# Fitting a minibinder to a Streptomyces metal-binding domain

Burying a greasy side chain pays off only if it fits, and burying a polar group costs hydrogen bonds to water that the partner must replace. This site poses both problems, mixing nonpolar helix surfaces with exposed backbone and charged side chains. It belongs to a Streptomyces mycothiol-dependent maleylpyruvate isomerase metal-binding domain-containing protein. All structures and binding outcomes here are a model's predictions, with no experiment behind them.

Target: MTTDRTDFDPAAALARIAAATGQLLGTAAKFTDADVRAPSLLPDWSRGHVLTHLARNADGGRHPLTWARTGTETPEYPSLAARAEQIESGAGRGAAELLADLRDSAAAFEAEYRRMPPEGWHRIVRWTRGHAPAVRLHATDTGTGHVIGGDPSAPVVRGSQGSLPAWLMGRSPGTDLVVDDARDLPRPPFLY

Starting binder: MAYKYTVSYKPHYPRAIVENSDKKFDFDNVDKEELLEILVDFLNGKPLSDEQLEKLIKALFKQ

This is the structural model for those sequences.
Amino acid sequence: MTTDRTDFDPAAALARIAAATGQLLGTAAKFTDADVRAPSLLPDWSRGHVLTHLARNADGGRHPLTWARTGTETPEYPSLAARAEQIESGAGRGAAELLADLRDSAAAFEAEYRRMPPEGWHRIVRWTRGHAPAVRLHATDTGTGHVIGGDPSAPVVRGSQGSLPAWLMGRSPGTDLVVDDARDLPRPPFLY
Amino acid sequence: MAYKYTVSYKPHYPRAIVENSDKKFDFDNVDKEELLEILVDFLNGKPLSDEQLEKLIKALFKQ
């Protein structure tokens, strides 16, 4: 089963990526060492974890581009353990190191993106999702329940049909979600 | 689990978390109830149809 995007415009996509990158770098440039050690909006992660994650996602996003261009399999991450270790090992760095890593990883991604020949955008690569947390979901507006991971002791997370997917996809920190029994909100799955 | 896709679905920078203004997202052209069901099925490793997978990918990789 293969999905092909015939309406994909690489130049328009790169412009959106560049705008988001500029916002990220502008925000990160304001951080001091103390700021990067402060908690982020994600549970148990400092801002240093978030910035390291974004840099490694840029590296990981570059690998499918290289794969499509060269035909040599280059997976996003060598393993799930390597991904977690890369994030944790980088998270304690100072603000200047984190900013440089973001700049360098973003530049490397853009360079690989610009190397793609037009026919390369239609090449087949594989997407491997990571593990999801065990969680039980309750949609407060519809009353429906969902189970991820099949663990009956997993936390129950409550929110709307719009809020739950935003959190699962990493687009929301989940501050509008309620977790039963005063338990901590789990870290959402990072889908790439 | 791995899904085979044209690379045009993968090449983007991860979205930044905006610390001051990240209160709401708009999932254009995807029913919210349907998106949650697709996400849950995907995260549990259940097969998705081509249509469902396209919806998931658009939600993950487009604004």

The 63-residue binder starts with a short strand paired to target V125, its first helix near target L65 and W121, and its second against target P165 and L168. Each mutant is compared with the parent, the best design so far.

## 1. R15E, E19M, N44T

Q: What do R15E, E19M and N44T do together?

A: The mutant underperforms in silico, so the starting design remains the parent. In it, binder R15 sits near the like-charged target R171, E19 grazes target L41 and R47, and N44 hydrogen-bonds to the backbone of target V147 and G149. Threonine may be too short for those bonds, but the mutant has no reliable pose to check.

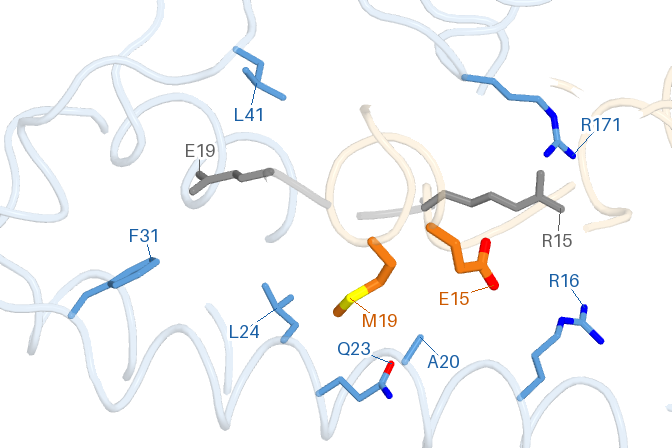
R15E and E19M near target R16, L41 and R171, with old side chains gray, new ones orange and target residues blue. Dashes in these pictures mark polar contacts in a single prediction; some don't hold up in repeat predictions, and the text doesn't count them.

## 2. Y5F, H12R, P14F

Q: How does the binder respond to Y5F, H12R and P14F?

A: It outperforms the parent in silico, and all three substitutions carry forward. The pose shifts. Binder P14 hardly reached the target, whereas F14 lies against target I17, N57, A58 and F109. Binder R12 gains target F8, and F5 keeps the tyrosine's contacts with target V125 and W127. Burying the new ring at 14 plausibly helps, though no mutant isolates it.

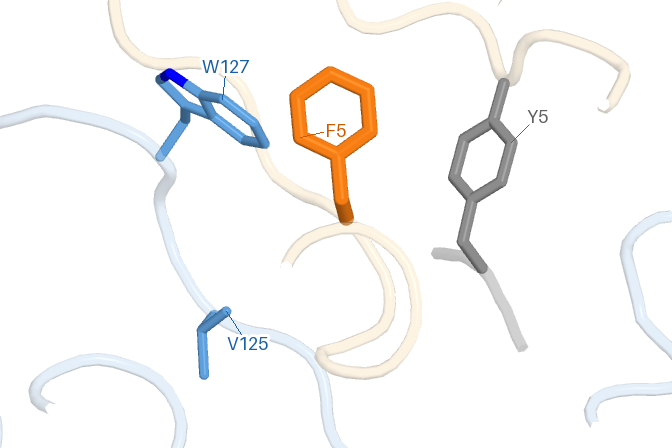
Y5F beside target V125 and W127, with the old binder laid onto the new pose.

## 3. D22Y, P47V, L60D

Q: What comes of D22Y, P47V and L60D?

A: This combination underperforms in silico and is dropped. Binder Y22 and V47 gain target L24 and I124, respectively. But L60 touched target M169, L191 and Y192, and aspartate keeps only M169, also losing a backbone hydrogen bond to Y192. A carboxylate probably suits this greasy patch poorly.

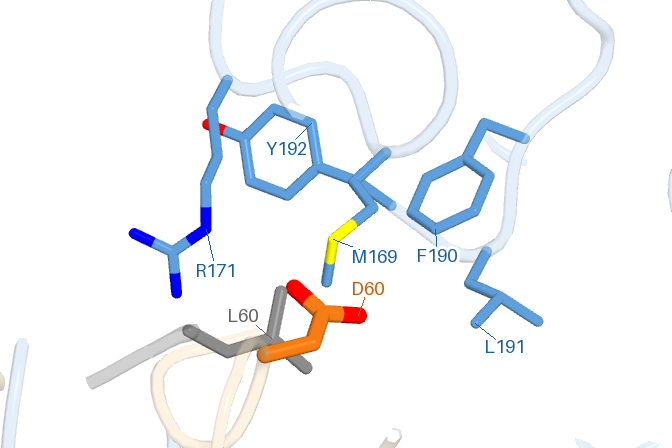
L60D among target M169, L191 and Y192.

## 4. V7I, L60A

Q: How do V7I and L60A fare?

A: They underperform badly in silico, leaving no dependable pose, and the parent stays. Binder V7 nestled among target P64, L65, A68, W121 and V125. Isoleucine adds a carbon there, while alanine removes most of binder L60's side chain. The previous mutant also lost that leucine, making it the likelier cause.

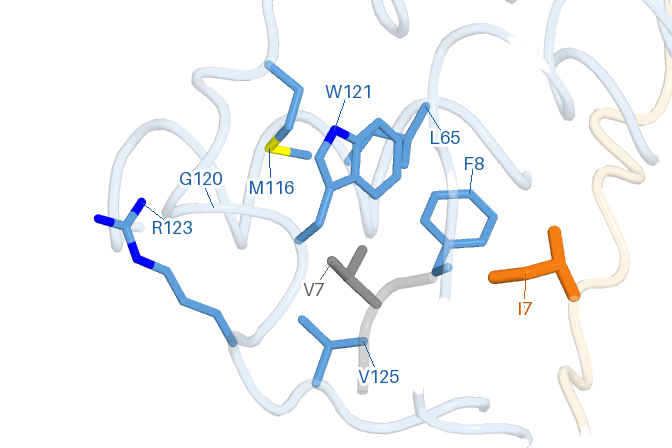
V7I near target L65, W121 and V125, with the mutant laid onto the parent's pose.

## 5. M1L, E33F, A59T

Q: What happens with M1L, E33F and A59T?

A: The mutant underperforms heavily in silico and is set aside. In the parent, binder M1 touches target A132, E33 meets target Q161, and A59 rests on target M169 while its backbone bonds to target R171. Without a trustworthy new pose, the contacts cannot explain the drop.

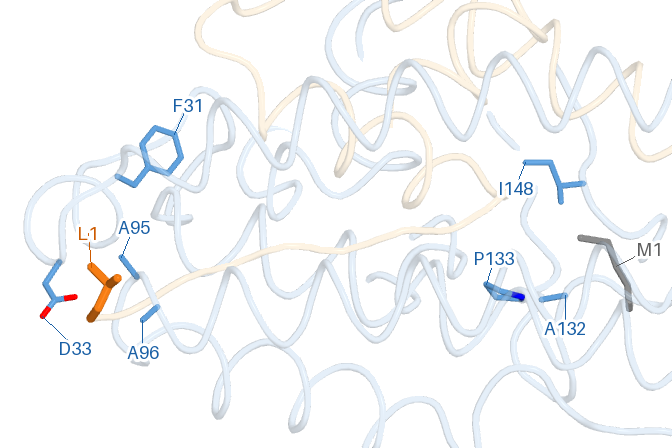
M1L with target A132, P133 and I148, the mutant overlaid on the parent's pose.

## 6. R12H, F14Y, D50E

Q: Where do R12H, F14Y and D50E lead?

A: The design underperforms by a wide margin in silico, with no credible pose, so the parent holds. Binder D50 had no stable target contact, and R12H restores the starting residue. Tyrosine adds a hydroxyl where binder F14 meets target I17, A58 and F109, and it may lack room or a hydrogen-bond partner.

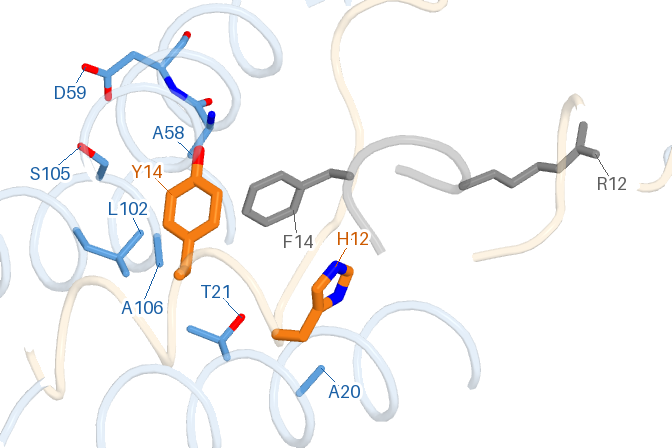
F14Y and R12H with target A20, T21 and A58, the mutant overlaid on the parent's pose.

## 7. R12G, F14I, S49T

Q: What is the effect of R12G, F14I and S49T?

A: In silico, the mutant greatly underperforms and is discarded, its placement uncertain. Binder S49 had no lasting target contact. Isoleucine is nonpolar but may not fill the space that binder F14 occupies beside target F109. Glycine could also loosen the helix where binder R12 met target F8.

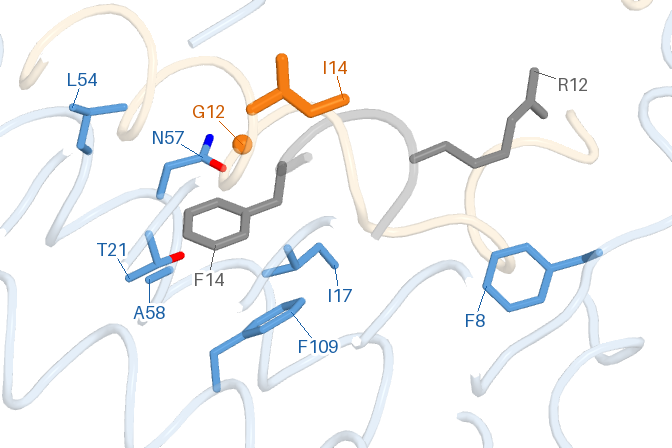
R12G and F14I near target F8, I17 and F109, with the mutant laid onto the parent's pose.

## 8. F14H, E33F, A59E

Q: What follows from F14H, E33F and A59E?

A: The mutant underperforms severely in silico, has no convincing pose and is not kept. Histidine puts a smaller, polar ring at binder position 14, and glutamate brings charge to the position beside target M169. Every replacement of F14 so far has accompanied a large drop, but E33F has also appeared in one before, so the blame is unresolved.

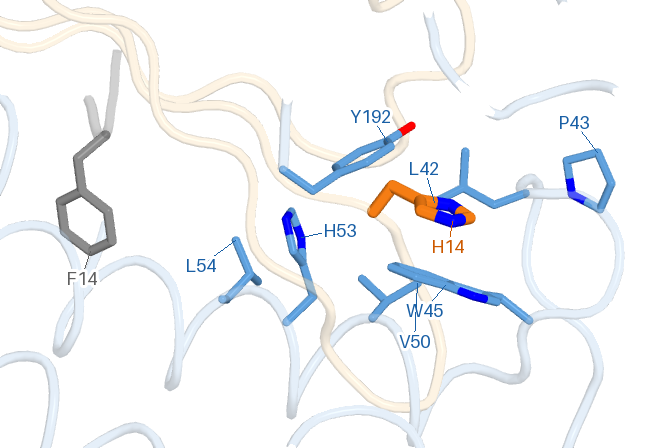
F14H with target W45, H53 and L54, the mutant overlaid on the parent's pose.

## 9. Y3N, F61P

Q: What do Y3N and F61P bring?

A: The pair outperforms the parent in silico, and both are kept. Binder N3 retains the backbone hydrogen bond to target W127, trading tyrosine's packing against that residue for contacts with target R126 and H131. Binder F61 only skimmed the target, whereas P61 settles against target R171. Proline may also usefully stiffen the tail.

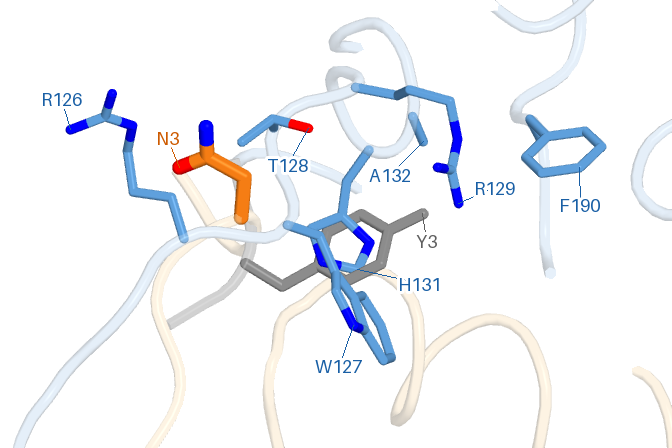
Y3N beside target R126, W127 and H131.

## 10. V7I, P11I, I17K

Q: How does the design handle V7I, P11I and I17K?

A: It outperforms in silico and becomes the parent. Binder I7 keeps valine's contacts except target V125. At binder position 11, isoleucine keeps target F8 and Y113 and exchanges W121 for L65 and F109. It may fill this hollow better, and it restores a backbone NH to the helix. Binder K17 gives up target H53 and N57 and sits near the like-charged target R83, hardly an obvious benefit.

V7I is evidently tolerated here, adding to the suspicion on L60A in mutant 4.

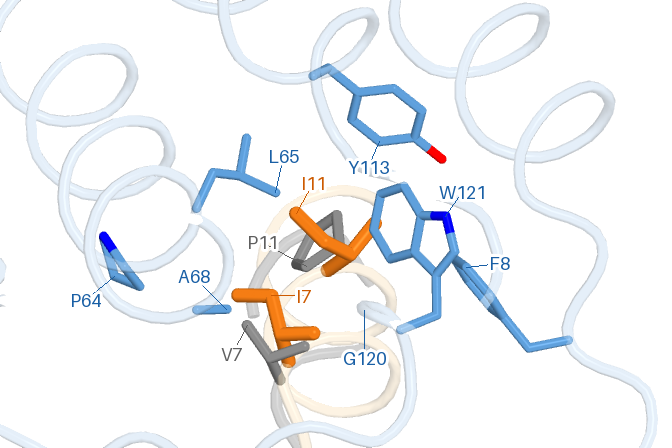
V7I and P11I among target F8, L65, Y113 and W121.

## 11. K4A, E19R, K62R

Q: What results from K4A, E19R and K62R?

A: The mutant underperforms in silico, leaving the parent in place. Alanine removes binder K4's like-charge pairing with target R126, but also its packing against target M1 and I124. Binder R19 loses glutamate's salt bridge to target R16. These losses may outweigh binder R62's new hydrogen bond to the backbone of target P43.

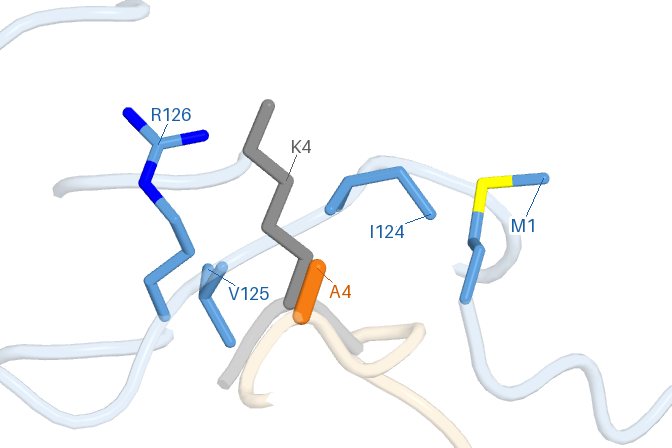
K4A near target M1, I124 and R126.

## 12. K4M, I11M

Q: How do K4M and I11M compare with the parent?

A: They underperform in silico and are dropped. The pose shifts, and binder M11 merely brushes target A20, abandoning isoleucine's contacts with target F8, L65, F109 and Y113. Binder M4 keeps target I124 but loses its backbone bond to target T2. Flexible methionine may anchor position 11 less well than branched isoleucine.

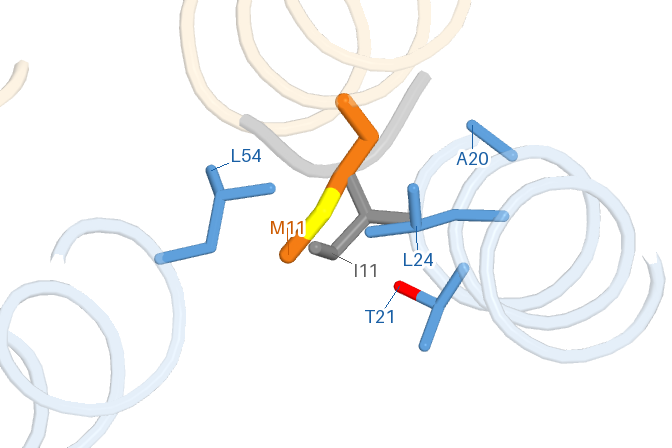
I11M near target A20, T21 and L24, with the old binder laid onto the new pose.

## 13. N3K, F5V, F27V

Q: What changes with N3K, F5V and F27V?

A: The design underperforms in silico, so the parent stands. Binder K3 and V5 preserve the backbone pairing with target W127 and V125, though K3 swaps target R126 for G130. Binder V27 loses phenylalanine's contacts with target A166 and R171. Smaller side chains probably bury less surface, but no single cause stands out.

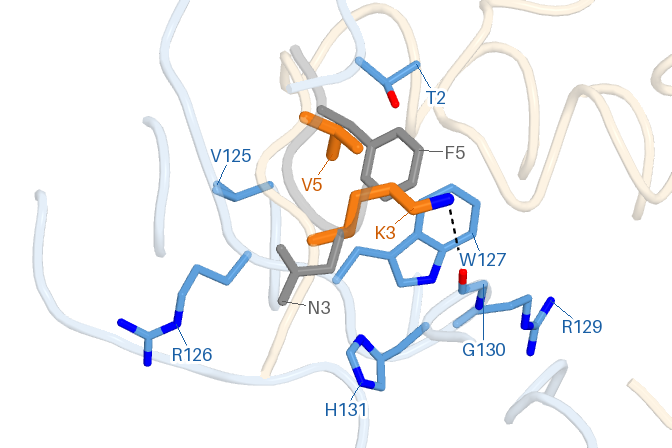
N3K and F5V along target V125, R126, W127 and G130.

## 14. R15K, N44Q

Q: How do R15K and N44Q play out?

A: The mutant roughly matches the parent in silico and is not adopted. Binder K15, like arginine, lies against target I17 and the positively charged R16, and it adds target A13. Binder Q44 keeps the hydrogen bonds to the backbone of target V147 and G149 and adds target I148. Both preserve the original chemistry, which likely explains the tie.

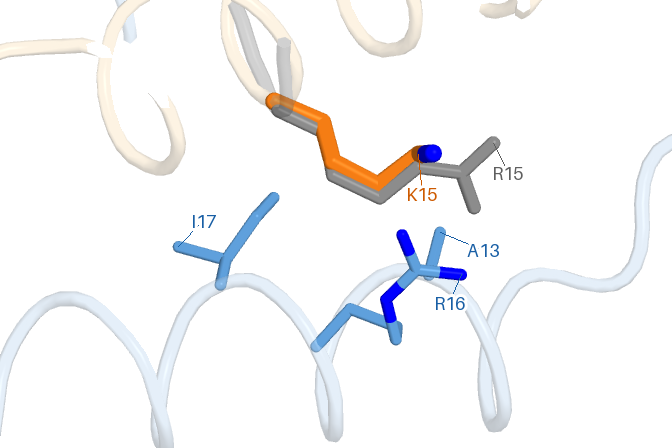
R15K beside target A13, R16 and I17.

## 15. L39I, A59N

Q: Where do L39I and A59N leave the binder?

A: It comes out about level in silico, and the parent stays. Binder I39 touches target P165, L168 and M169, just as leucine did. Binder N59 retains target M169 and the backbone bond to target R171, an interaction that needs no particular side chain.

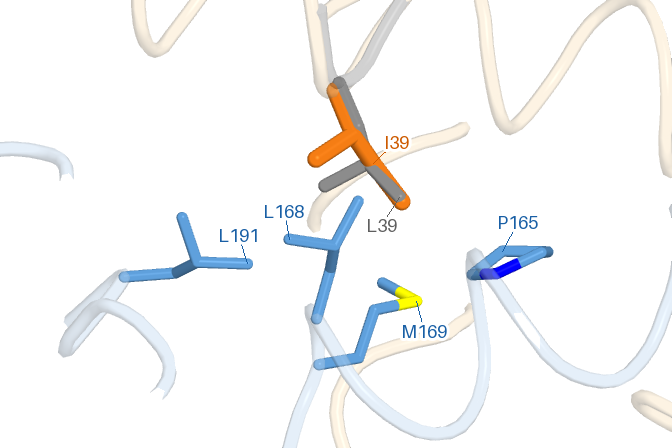
L39I against target P165, L168 and M169.

## 16. M1Y, F27D

Q: What is the outcome of M1Y and F27D?

A: Performance in silico is essentially unchanged, and neither carries forward. Binder Y1 trades a backbone bond with target M1 for contact with target A132. Binder D27 loses target A166 and R171. Unless the tyrosine compensates, F27 contributes little, which suggests that mutant 13 suffered from its strand substitutions.

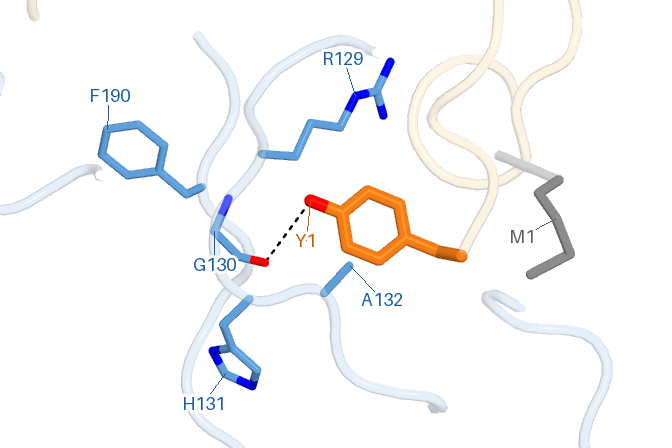
M1Y near target H131 and A132, with the old binder laid onto the new pose.

## 17. K10P, K17F, K24L

Q: What do K10P, K17F and K24L produce?

A: The mutant underperforms sharply in silico and is rejected. Binder F17 gains target H53, L54 and N57, and L24 gains target V50 and a backbone bond to target L41. Binder P10, however, keeps only target W127, losing lysine's contact with target P64 and its salt bridge to target E76. That loss, with possible helix distortion from proline, may outweigh the new packing.

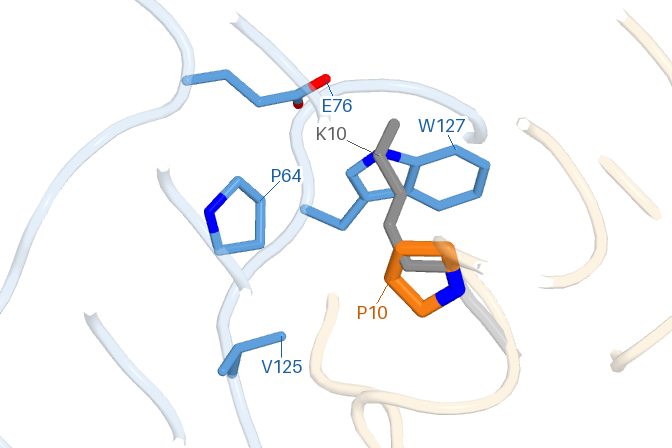
K10P among target P64, E76 and W127.

## What this target wants

The best design is mutant 10, which carries Y3N, Y5F, V7I, P11I, H12R, P14F, I17K and F61P. It far outperforms the start in silico, with a confidently predicted interface.

Final binder: MANKFTISYKIRYFRAKVENSDKKFDFDNVDKEELLEILVDFLNGKPLSDEQLEKLIKALPKQ

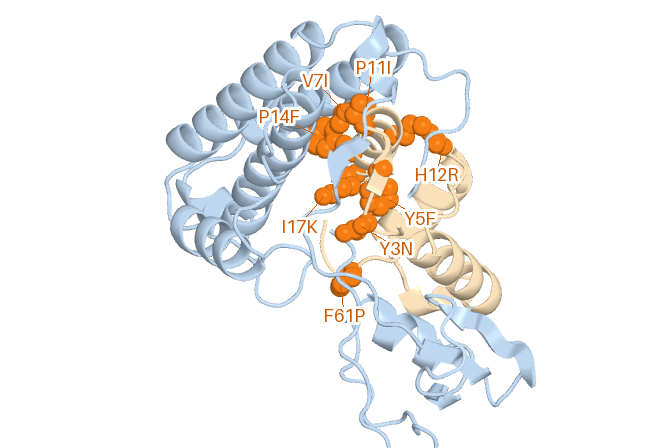
The final complex, with the target pale blue, the binder pale orange and side chains that differ from the start as orange spheres.

Because substitutions came in groups, individual preferences are inferences. The predictions favor a first helix with branched nonpolar side chains at binder positions 7 and 11, around target L65, and phenylalanine at 14, against target I17 and F109. Binder K10 and E19 supply salt bridges to target E76 and R16. Ahead of that helix, binder N3 and F5 pair through their backbones with target W127 and V125, while K4's long side chain covers target I124.

Along the second helix, binder L35, L36, L39, V40 and L43 cover the patch around target I148, P165 and L168. Isoleucine appears acceptable at 39, as does either asparagine or glutamine at 44, facing the target's backbone. In the tail, the predictions favor leucine at 60, against target M169, L191 and Y192, followed by proline.

They disfavor designs that shrink or charge binder L60, replace F14, put methionine at 11 or proline at 10, or reverse the charge at 19. Relieving a like-charge pairing or adding nonpolar contacts does not by itself guarantee better predicted binding.